# Designing an antibody Fv against a bacterial cyclophilin-like protein

The target is a bacterial cyclophilin-like domain-containing protein.

Target sequence: MDIRVTLDGRAVEADVNDSPAARDLATLLPLTLELRDFDGTERIGYPPRELTTEGAPAPVAARVGDIAYYVPWGNLALFHRDGPSASADLLVLGHIDAAPDRLAGAGRITIEAAS

Starting Fv, with each chain numbered sequentially: VH: EVQLQESGPSLVKPSQTLSLTCSVTGDSVSSEAWSWIRKFPGNKLEYMGYILTDGTAGYHPSLKSRISITRDTSKNQYYLQLNSVTTEDTATYYCARVKGDYWGQGTSVTVSS VL: DIVLTQSPATLSVTPGDSVSLSCRASQSIIFVLHWYQQKSHESPRLLIKYASTLMSGIPSRFSGSGSGTDFTLSINSVETEDFGMYFCQQNYDRPVTFGGGTKLEIK

Structure prediction before any mutation:
Amino acid sequence: MDIRVTLDGRAVEADVNDSPAARDLATLLPLTLELRDFDGTERIGYPPRELTTEGAPAPVAARVGDIAYYVPWGNLALFHRDGPSASADLLVLGHIDAAPDRLAGAGRITIEAAS
Amino acid sequence: EVQLQESGPSLVKPSQTLSLTCSVTGDSVSSEAWSWIRKFPGNKLEYMGYILTDGTAGYHPSLKSRISITRDTSKNQYYLQLNSVTTEDTATYYCARVKGDYWGQGTSVTVSS
Amino acid sequence: DIVLTQSPATLSVTPGDSVSLSCRASQSIIFVLHWYQQKSHESPRLLIKYASTLMSGIPSRFSGSGSGTDFTLSINSVETEDFGMYFCQQNYDRPVTFGGGTKLEIK
């Protein structure tokens, strides 16, 4: 599915996959999230509610640029370094095509549906 | 329906290890994240830590040197181990699903000589 | 650590009164604030997640509001089963912390 993403007000190429959680995220768009660093590997922000875990595909490891949802705490994570091994706790929802330094410094993300 | 039940000693001596078990029914301990929370005399709640679906655990910084949270998926149980207890560890201990929607009934633990 | 300050510490009311309980955070937690009820000899019960989302099975007389640092739990027309302790919890940053609680008691 097609989305438009900005990091700190500047557009980046991005996409979300067709997983149930990614479609659930799409129902919340447009979103603006304040981001903060977590453990030097990811920027995190909170959607206004939890996303569905129903019908989740087999877990995959998070990689640089991935947008993921961390189930136990209900946050979105934007990875600027490779993340942990595949786990049912972490649902990869999509990918942002931006340099790792741009991702690591991001203070704000906007996500909108592309008409 | 998910149900949680704590079990373990009600009295532990200072300097010993407190060991508690949470038995989970109606859900798989490996499919969710689970936590331990305690309530001190005077109604102060402390979030002690959690265990994730991959078996990794996270702990409150003040407890990190003496706490361990583990699980046994074949028994559908997860555990709290708190080393070197003092009277300040006297509390009611709860197991809970990290989502916050299911809690055990709580078990009262007194640390006394 | 993010400190949550609940006020008042005790609120004495008559059934049928409407009340508001305050929870203030030491820094912005945006809306990542949850409310629990704990009655005597019971475990905590989750009432509201994310400041305002009422959990399934919780009576509609309960509602939550607020964002940033100031949050309110409202009970419209208190019933006798509502007496007990109320705790707020932030899940915005680690460690996860709770407020000190508000005791709702019969006048």
């Amino acid at each position: 599915m097609d989305i438009r993403v900005t990091l700190d007000g500047r557009a980046v190429e991005a996409d979300v996959n067709d997983s149930p959680a990614a479609r659930d995220l799409a129902t919340l768009l447009p979103l603006t999230l304040e981001l903060r660093d977590f453990d030097g590997t990811e920027r995190i922000g909170y959607p206004p509610r939890e996303l569905t875990t129903e019908g989740a595909p087999a877990p995959v490891a998070a990689r640089v640029g991935d947008i993921a949802y961390y189930v136990p705490w209900g946050n979105l994570a934007l990875f600027h370094r490779d993340g942990p091994s595949a786990s049912a706790d972490l649902l990869v929802l999509g990918h942002i095509d931006a340099a790792p330094d741009r991702l690591a410094g991001a203070g704000r993300i906007t996500i909108e549906a592309a008409s | 329906e998910v149900q949680l039940q704590e079990s373990g000693p009600s009295l532990v001596k200072p300097s010993q290890t407190l060991s508690l078990t949470c038995s989970v029914t109606g859900d798989s301990v490996s499919s969710e994240a689970w936590s331990w929370i305690r309530k001190f005399p005077g109604n102060k709640l402390e979030y002690m830590g959690y265990i994730l679906t991959d078996g990794t655990a996270g702990y409150h910084p003040s407890l990190k040197s003496r706490i361990s949270i583990t699980r046994d998926t074949s028994k559908n149980q997860y555990y709290l181990q708190l080393n070197s207890v003092t009277t300040e560890d006297t509390a009611t201990y709860y197991c809970a699903r990290v989502k916050g929607d299911y809690w055990g009934q709580g078990t009262s633990v007194t640390v006394s000589s | 650590d993010i400190v949550l300050t609940q006020s008042p510490a005790t609120l004495s009311v008559t059934p049928g009164d409407s009340v508001s309980l305050s929870c203030r955070a030491s820094q912005s937690i945006i809306f990542v604030l949850h409310w629990y009820q704990q009655k005597s000899h019971e475990s905590p019960r989750l009432l509201i997640k994310y400041a305002s989302t009422l959990m399934s099975g919780i009576p509609s007389r309960f509602s939550g509001s607020g964002s940033g640092t100031d949050f309110t739990l409202s009970i419209n027309s208190v019933e006798t089963e509502d007496f007990g302790m109320y705790f707020c919890q932030q899940n915005y940053d680690r460690p996860v912390t709770f407020g000190g609680g508000t005791k709702l008691e019969i006048k």

All structures and effects described here are model predictions, untested by experiment.

## 1. Light V32G and N91F

Problem: What happens when light V32G, in CDR-L1, is combined with light N91F, in CDR-L3?

Solution: The result is a large predicted loss, with no reliable pose. In the starting design, V32 rests against target Y46 and N91 against target W73. Glycine removes one contact surface while phenylalanine may crowd the other, and either could be responsible.

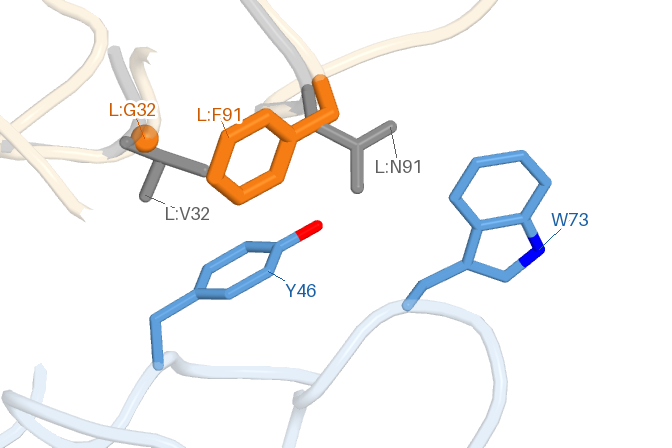
Light N91F and V32G are laid onto the earlier pose near target Y46 and W73, with old side chains gray, new ones orange and target residues blue. In every panel, a dashed line is a polar contact in that particular model; the discussion ignores those that don't recur across predictions.

## 2. Heavy Y50T, light Y92E and R94F

Problem: How does the starting design respond to heavy Y50T, in CDR-H2, together with light Y92E and R94F, in CDR-L3?

Solution: Predicted binding is sharply reduced, and the variant cannot be placed with confidence. Heavy Y50 ordinarily lies against target W73, light Y92 against R36 and Y46, and light R94 against F38 and W73. Losing two aromatic rings plausibly costs packing, though the three effects cannot be separated.

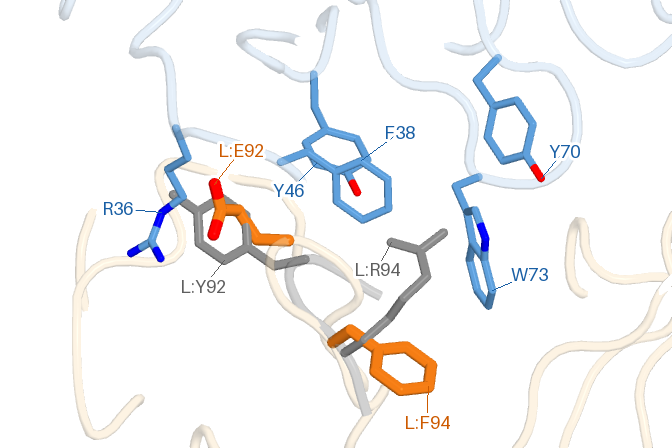
Light Y92E and R94F appear with target R36, F38, Y46, Y70 and W73.

## 3. Heavy L52A

Problem: What does shortening one CDR-H2 side chain, through heavy L52A, do?

Solution: It is predicted to destabilize the complex severely, leaving the pose uncertain. Leucine covers the nonpolar ring of target P72, which alanine's lone methyl group is probably too short to reach.

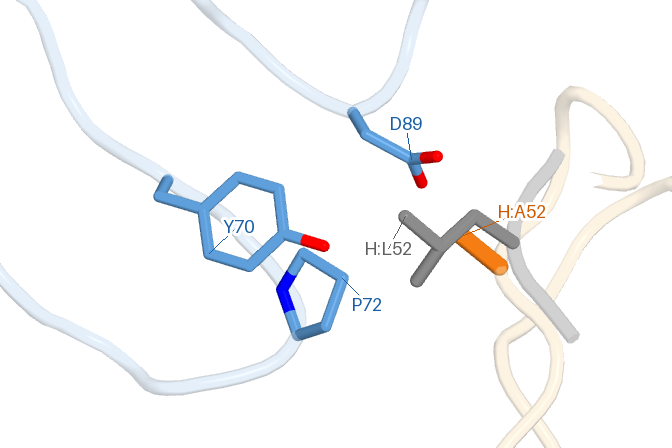
Heavy L52A is shown with target Y70, P72 and D89.

## 4. Light Y92Q

Problem: How does light Y92Q fare as the only substitution?

Solution: The variant ranks far worse and has no dependable pose. Y92 makes backbone hydrogen bonds with target R36 and Y46 and packs against both. Glutamine offers the same backbone groups, so the likely loss is the ring, a broad surface well suited to arginine and tyrosine neighbors.

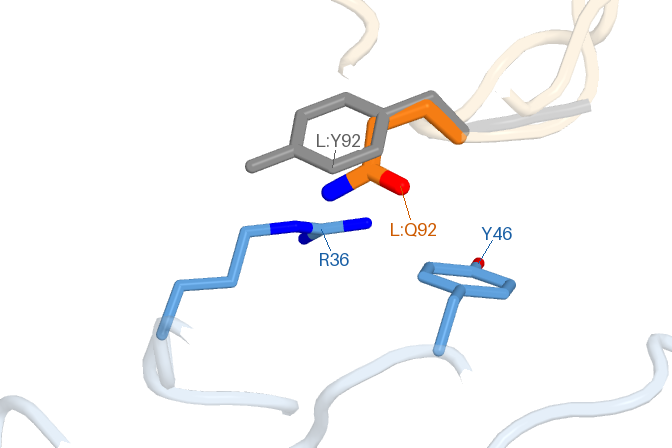
Light Y92Q is laid onto the earlier pose beside target R36 and Y46.

## 5. Light D93K

Problem: What follows from reversing a CDR-L3 charge with light D93K?

Solution: The substitution is predicted to diminish binding greatly, and no trustworthy pose emerges. D93 forms a salt bridge with target R36. Lysine would put a positive charge beside that arginine, presumably turning attraction into repulsion.

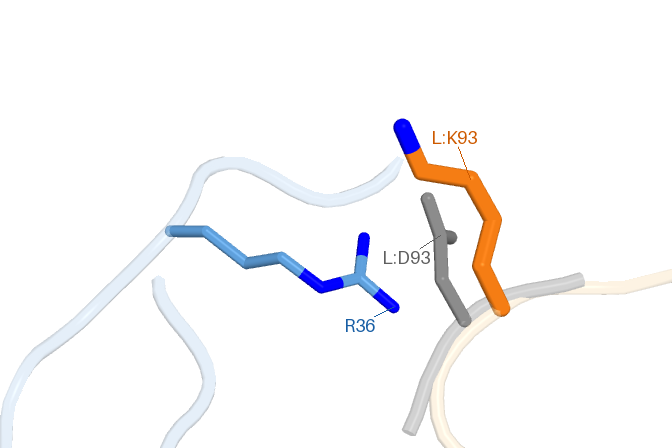
Light D93K is drawn with target R36.

## 6. Heavy V98Q and light Y50H

Problem: What is the effect of heavy V98Q, in CDR-H3, paired with light Y50H, in CDR-L2?

Solution: Predicted binding is essentially unchanged, so the starting design remains the running best. Glutamine keeps valine's packing against target P72 and W73. Histidine still meets target R49 but gives up tyrosine's packing and hydrogen bond with E50. Those contacts may be dispensable, unless the two substitutions offset each other.

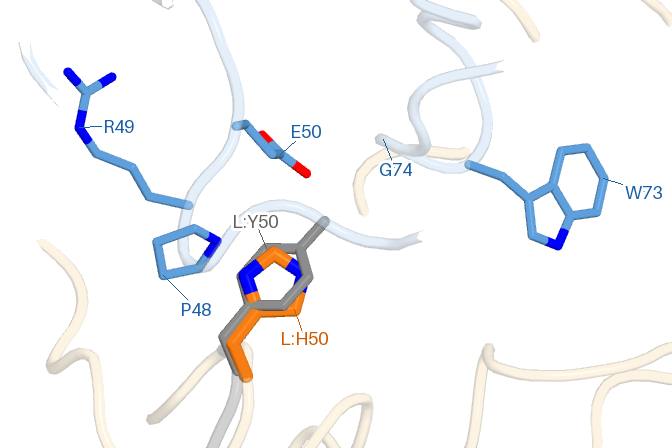
Light Y50H appears with target P48, R49, E50, W73 and G74.

## 7. Light Y50F

Problem: What does removing a single hydroxyl, through light Y50F, do?

Solution: It brings a large predicted gain and becomes the running best. The ring leaves target E50, keeps R49 and now packs against Y46 and P48, while light T53 gains a hydrogen bond to the P48 backbone. Without its hydroxyl, the ring may be free to settle on a less polar patch. The gain comes even though light F31 loses P48, light Y92 loses its packing on Y46, and light D93 loses its salt bridge.

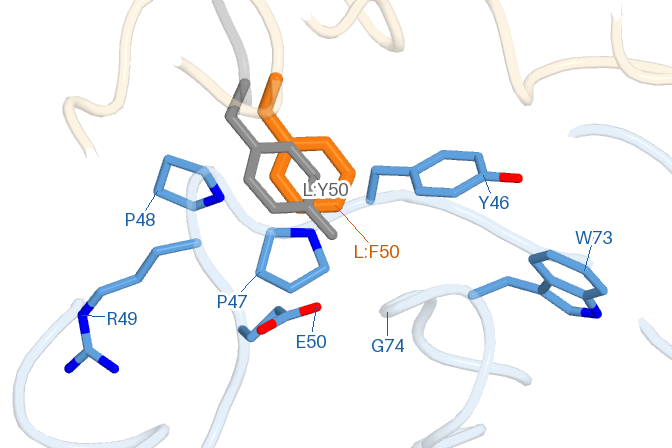
Light Y50F is shown with target Y46, P47, P48, R49, E50, W73 and G74.

## 8. Light I30E

Problem: With light F50 in place, how does light I30E, in CDR-L1, fare?

Solution: The variant ranks worse. Isoleucine only grazes target Y46, and glutamate only grazes Y46 and E34. Light F50 trades Y46 for E50, while light F31 and Y92 recover their packing on P48 and Y46, respectively. Repulsion from target E34 is possible, but such faint contact does not settle the cause.

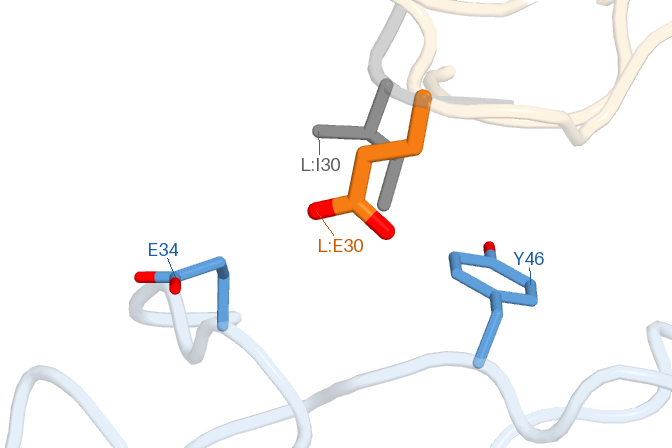
Light I30E is drawn with target E34 and Y46.

## 9. Light I30E, M55Q and N91T

Problem: What happens when light I30E is joined by light M55Q, in CDR-L2, and light N91T?

Solution: Predicted binding is improved, and all three substitutions enter the running best. E30 again only brushes target E34 and Y46, neither residue at position 55 has a lasting target contact, and threonine packs against W73 as asparagine did. Since I30E alone is unfavorable, the benefit probably involves one or both of its companions. Threonine's methyl group may suit the tryptophan, but the contacts offer no clear explanation.

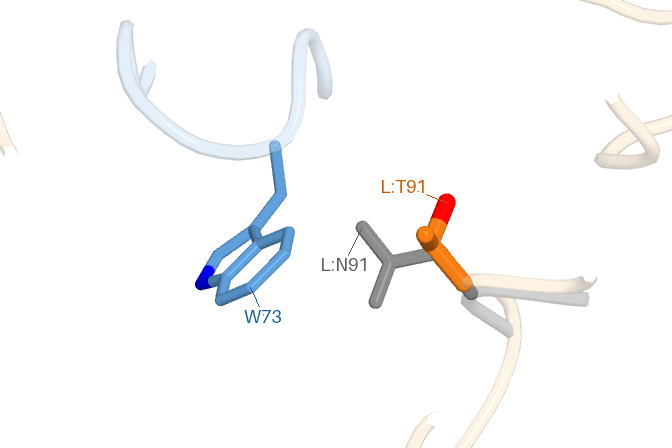
Light N91T appears beside target W73.

## 10. Heavy Y50L and light T91I

Problem: How does the running best respond to two aliphatic replacements, heavy Y50L and light T91I?

Solution: The variant ranks about the same and is not kept. Both new side chains maintain packing against target W73. Light I91 adds a backbone hydrogen bond to Y46, and heavy L52 adds contact with D89, without net benefit. In this pairing, at least, W73 does not need an aromatic partner at heavy position 50.

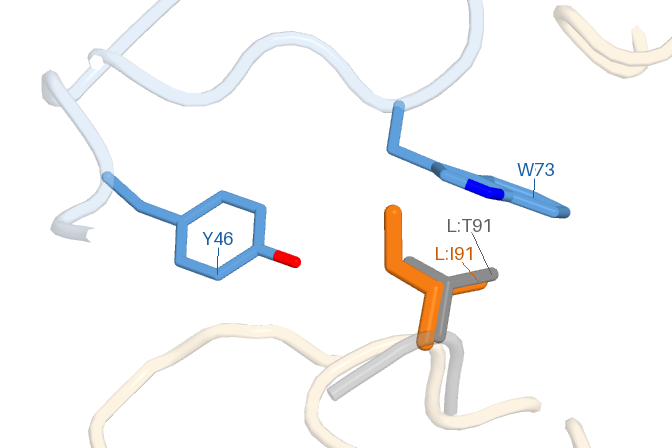
Light T91I is shown with target Y46 and W73.

## 11. Heavy Y50K, light Y92F and D93N

Problem: What comes of combining heavy Y50K with light Y92F and D93N?

Solution: Predicted binding is greatly reduced, with no convincing pose. Lysine puts a charge where tyrosine lay against target W73. Phenylalanine removes the hydroxyl from Y92, which hydrogen-bonds to target R36, and asparagine neutralizes D93, by now only in faint contact with that arginine. Any of these could contribute.

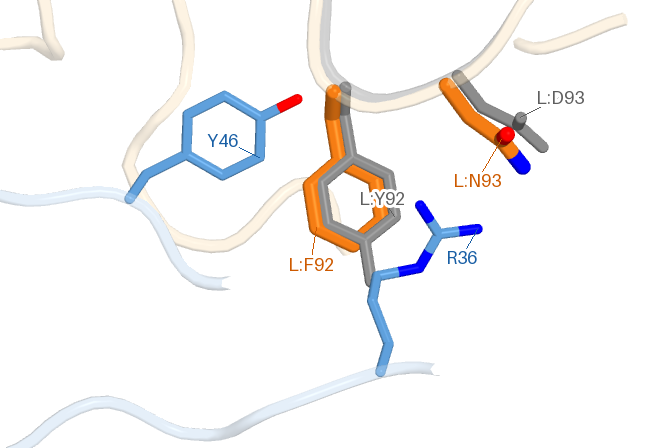
Light Y92F and D93N are drawn with target R36 and Y46.

## 12. Light E30N, T53D and Y92Q

Problem: What do light E30N, T53D and Y92Q, one in each light-chain CDR, do together?

Solution: They produce a large predicted loss. N30 only skims target T32, L33 and E34, and D53 gives up threonine's hydrogen bond to the P48 backbone. Q92 still packs against R36 and bonds to the E34 backbone, but loses Y46 and the hydrogen bonds to R36. Across the interface, heavy A33 leaves P72, and heavy T53 leaves S87 and A88. New contacts, including a bond from light S28 to E34, do not compensate. The result agrees with Y92Q alone, though the other substitutions may add to it.

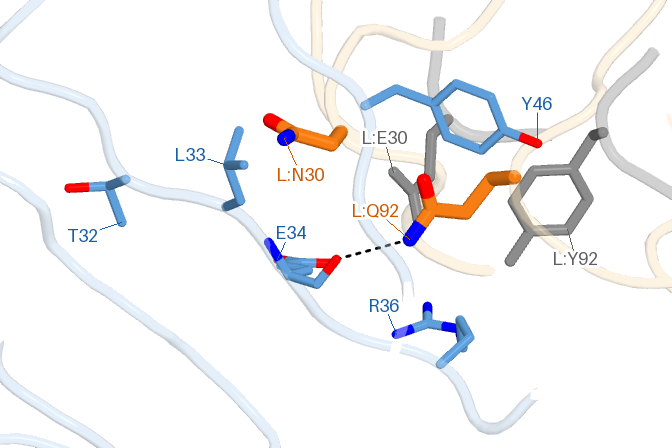
Light Y92Q and E30N appear with target T32, L33, E34, R36 and Y46.

## 13. Heavy L52A and V98I

Problem: How does heavy L52A fare alongside heavy V98I?

Solution: The pair is predicted to destabilize the complex. Isoleucine preserves valine's contacts with target P72 and W73, but alanine loses P72 and merely brushes Y70 and D89. Neighboring heavy T53 also loses S87 and A88, suggesting that leucine both covers the proline and helps position CDR-H2.

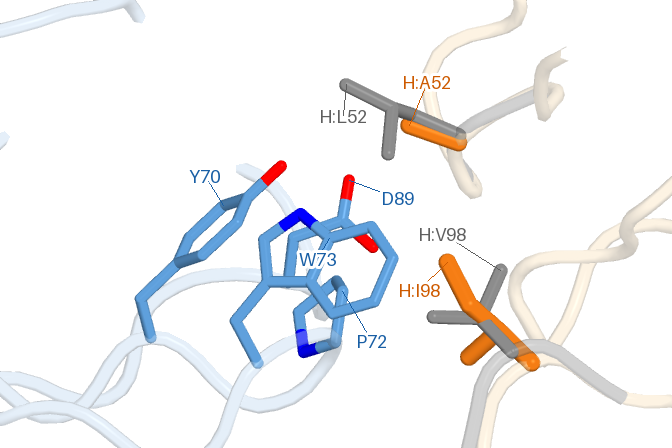
Heavy V98I and L52A are shown with target Y70, P72, W73 and D89.

## 14. Heavy L52D, light Y92L and V96I

Problem: What is the effect of heavy L52D with light Y92L and V96I, both in CDR-L3?

Solution: The variant ranks worse. Aspartate exchanges packing on target P72 for hydrogen bonds to Y70 and W73. Heavy A33 also leaves P72, although heavy K99 reaches it, and heavy T53 swaps S87 and A88 for Y70. Light L92 packs against R36 and Y46 without tyrosine's hydrogen bonds, while I96 keeps W73. The new polar contacts apparently fail to repay what is lost.

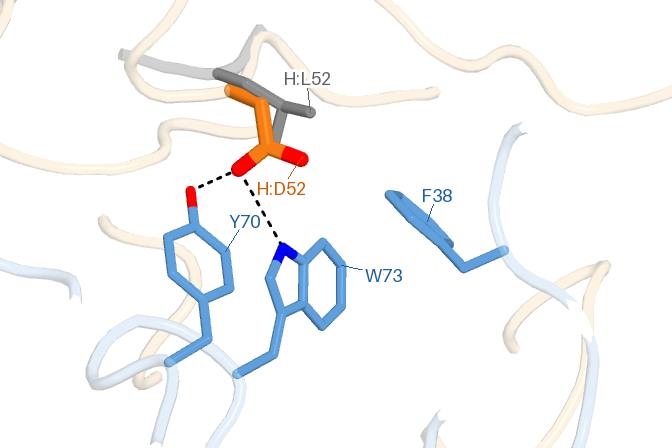
Heavy L52D is drawn with target F38, Y70 and W73, with the old binder laid onto the new pose.

## 15. Light F31S and R94P

Problem: What happens with light F31S, in CDR-L1, and light R94P, in CDR-L3?

Solution: The pair is predicted to boost binding and joins the running best. F31 gives up target Y46, P47 and P48, R94 gives up F38, and neither replacement makes a persistent contact. Light F50, however, gains packing on P48. Serine may leave that ring more room, and proline may stiffen CDR-L3, but neither is tested alone.

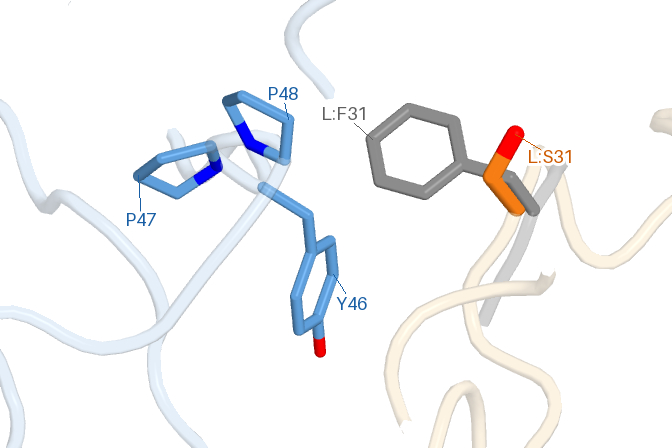
Light F31S appears with target Y46, P47 and P48.

## 16. Heavy T53N

Problem: How does heavy T53N, exchanging one small polar residue for another in CDR-H2, affect the design?

Solution: Predicted binding is reduced. Asparagine keeps the packing on target A88 and D89 and the backbone bond to D89, but loses threonine's side-chain hydrogen bonds to S87 and D89. Heavy D54 gains a backbone bond to D89, while light F50 loses R49. Threonine's hydroxyl seems better placed for this loop than the longer amide.

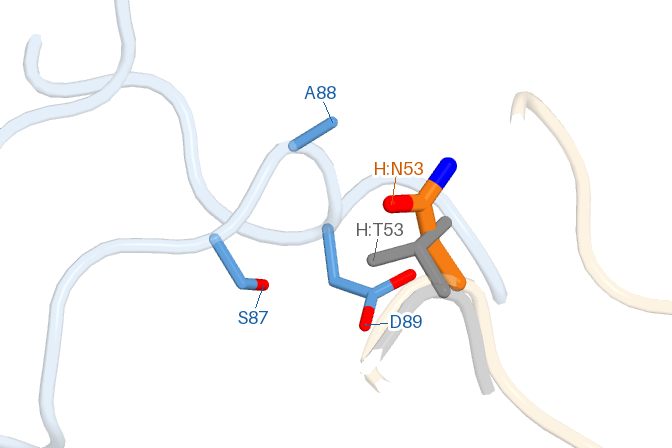
Heavy T53N is shown with target S87, A88 and D89.

## 17. Heavy D54Y, light F50M and T91M

Problem: What follows from heavy D54Y, in CDR-H2, with light F50M and T91M?

Solution: The variant ranks far worse, and the pose shifts. Y54 removes a negative charge near target D89 and packs against Y70, P84 and L90, but heavy E32 now approaches D89 instead. Light M50 only grazes P47 and P48, whereas phenylalanine packed against P48 and R49. Light M91 keeps W73 and adds a backbone bond to Y46. Heavy Y47, L52 and T53 lose W73, P72 and S87, respectively, so the combination appears to unseat several established contacts.

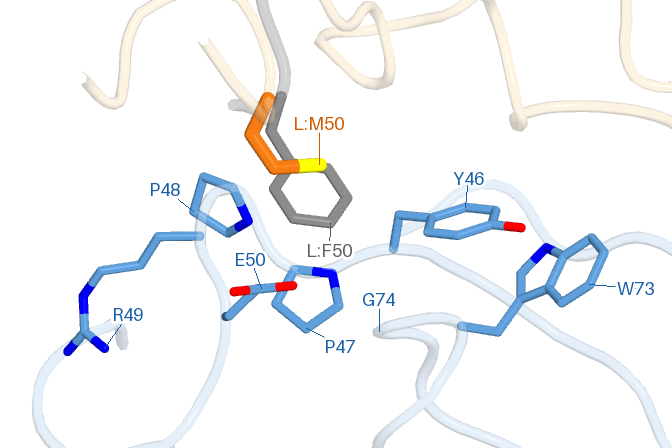
Light F50M is drawn with target Y46, P47, P48, R49, E50, W73 and G74.

## What this target wants from a binder

The best design overall is variant 15, carrying light I30E, F31S, Y50F, M55Q, N91T and R94P. It ranks far better than the start and has a confidently predicted interface.

Final sequence: VH: EVQLQESGPSLVKPSQTLSLTCSVTGDSVSSEAWSWIRKFPGNKLEYMGYILTDGTAGYHPSLKSRISITRDTSKNQYYLQLNSVTTEDTATYYCARVKGDYWGQGTSVTVSS VL: DIVLTQSPATLSVTPGDSVSLSCRASQSIESVLHWYQQKSHESPRLLIKFASTLQSGIPSRFSGSGSGTDFTLSINSVETEDFGMYFCQQTYDPPVTFGGGTKLEIK

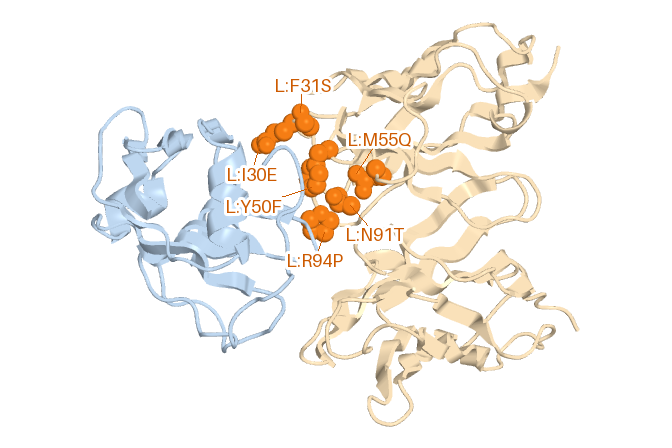
The whole final complex shows the target in pale blue, the binder in pale orange and side chains that differ from the start as orange spheres.

The predictions favor largely nonpolar cover for target P72 and W73. Heavy A33, L52 and V98 meet the proline, with leucine preferred at position 52. Heavy Y47, Y50 and V98 and light T91 and V96 surround the tryptophan, where some changes of shape are tolerated.

Along target Y46 to E50, they favor phenylalanine at light position 50, the clearest single gain. It is flanked by light V32 on Y46, light T53 bonding to the P48 backbone and light K49 pairing with E50. Target R36 is best served by light Y92, with its ring and hydrogen bonds, and an acidic light D93. Target S87 and D89 suit the hydroxyl of heavy T53.

The predictions argue against shrinking heavy L52, replacing light Y92 or heavy T53, and placing a positive charge near target R36. Extra contacts alone are no guarantee of a predicted gain, and light S31 and P94 are favored as a pair despite having no steady contact with the target.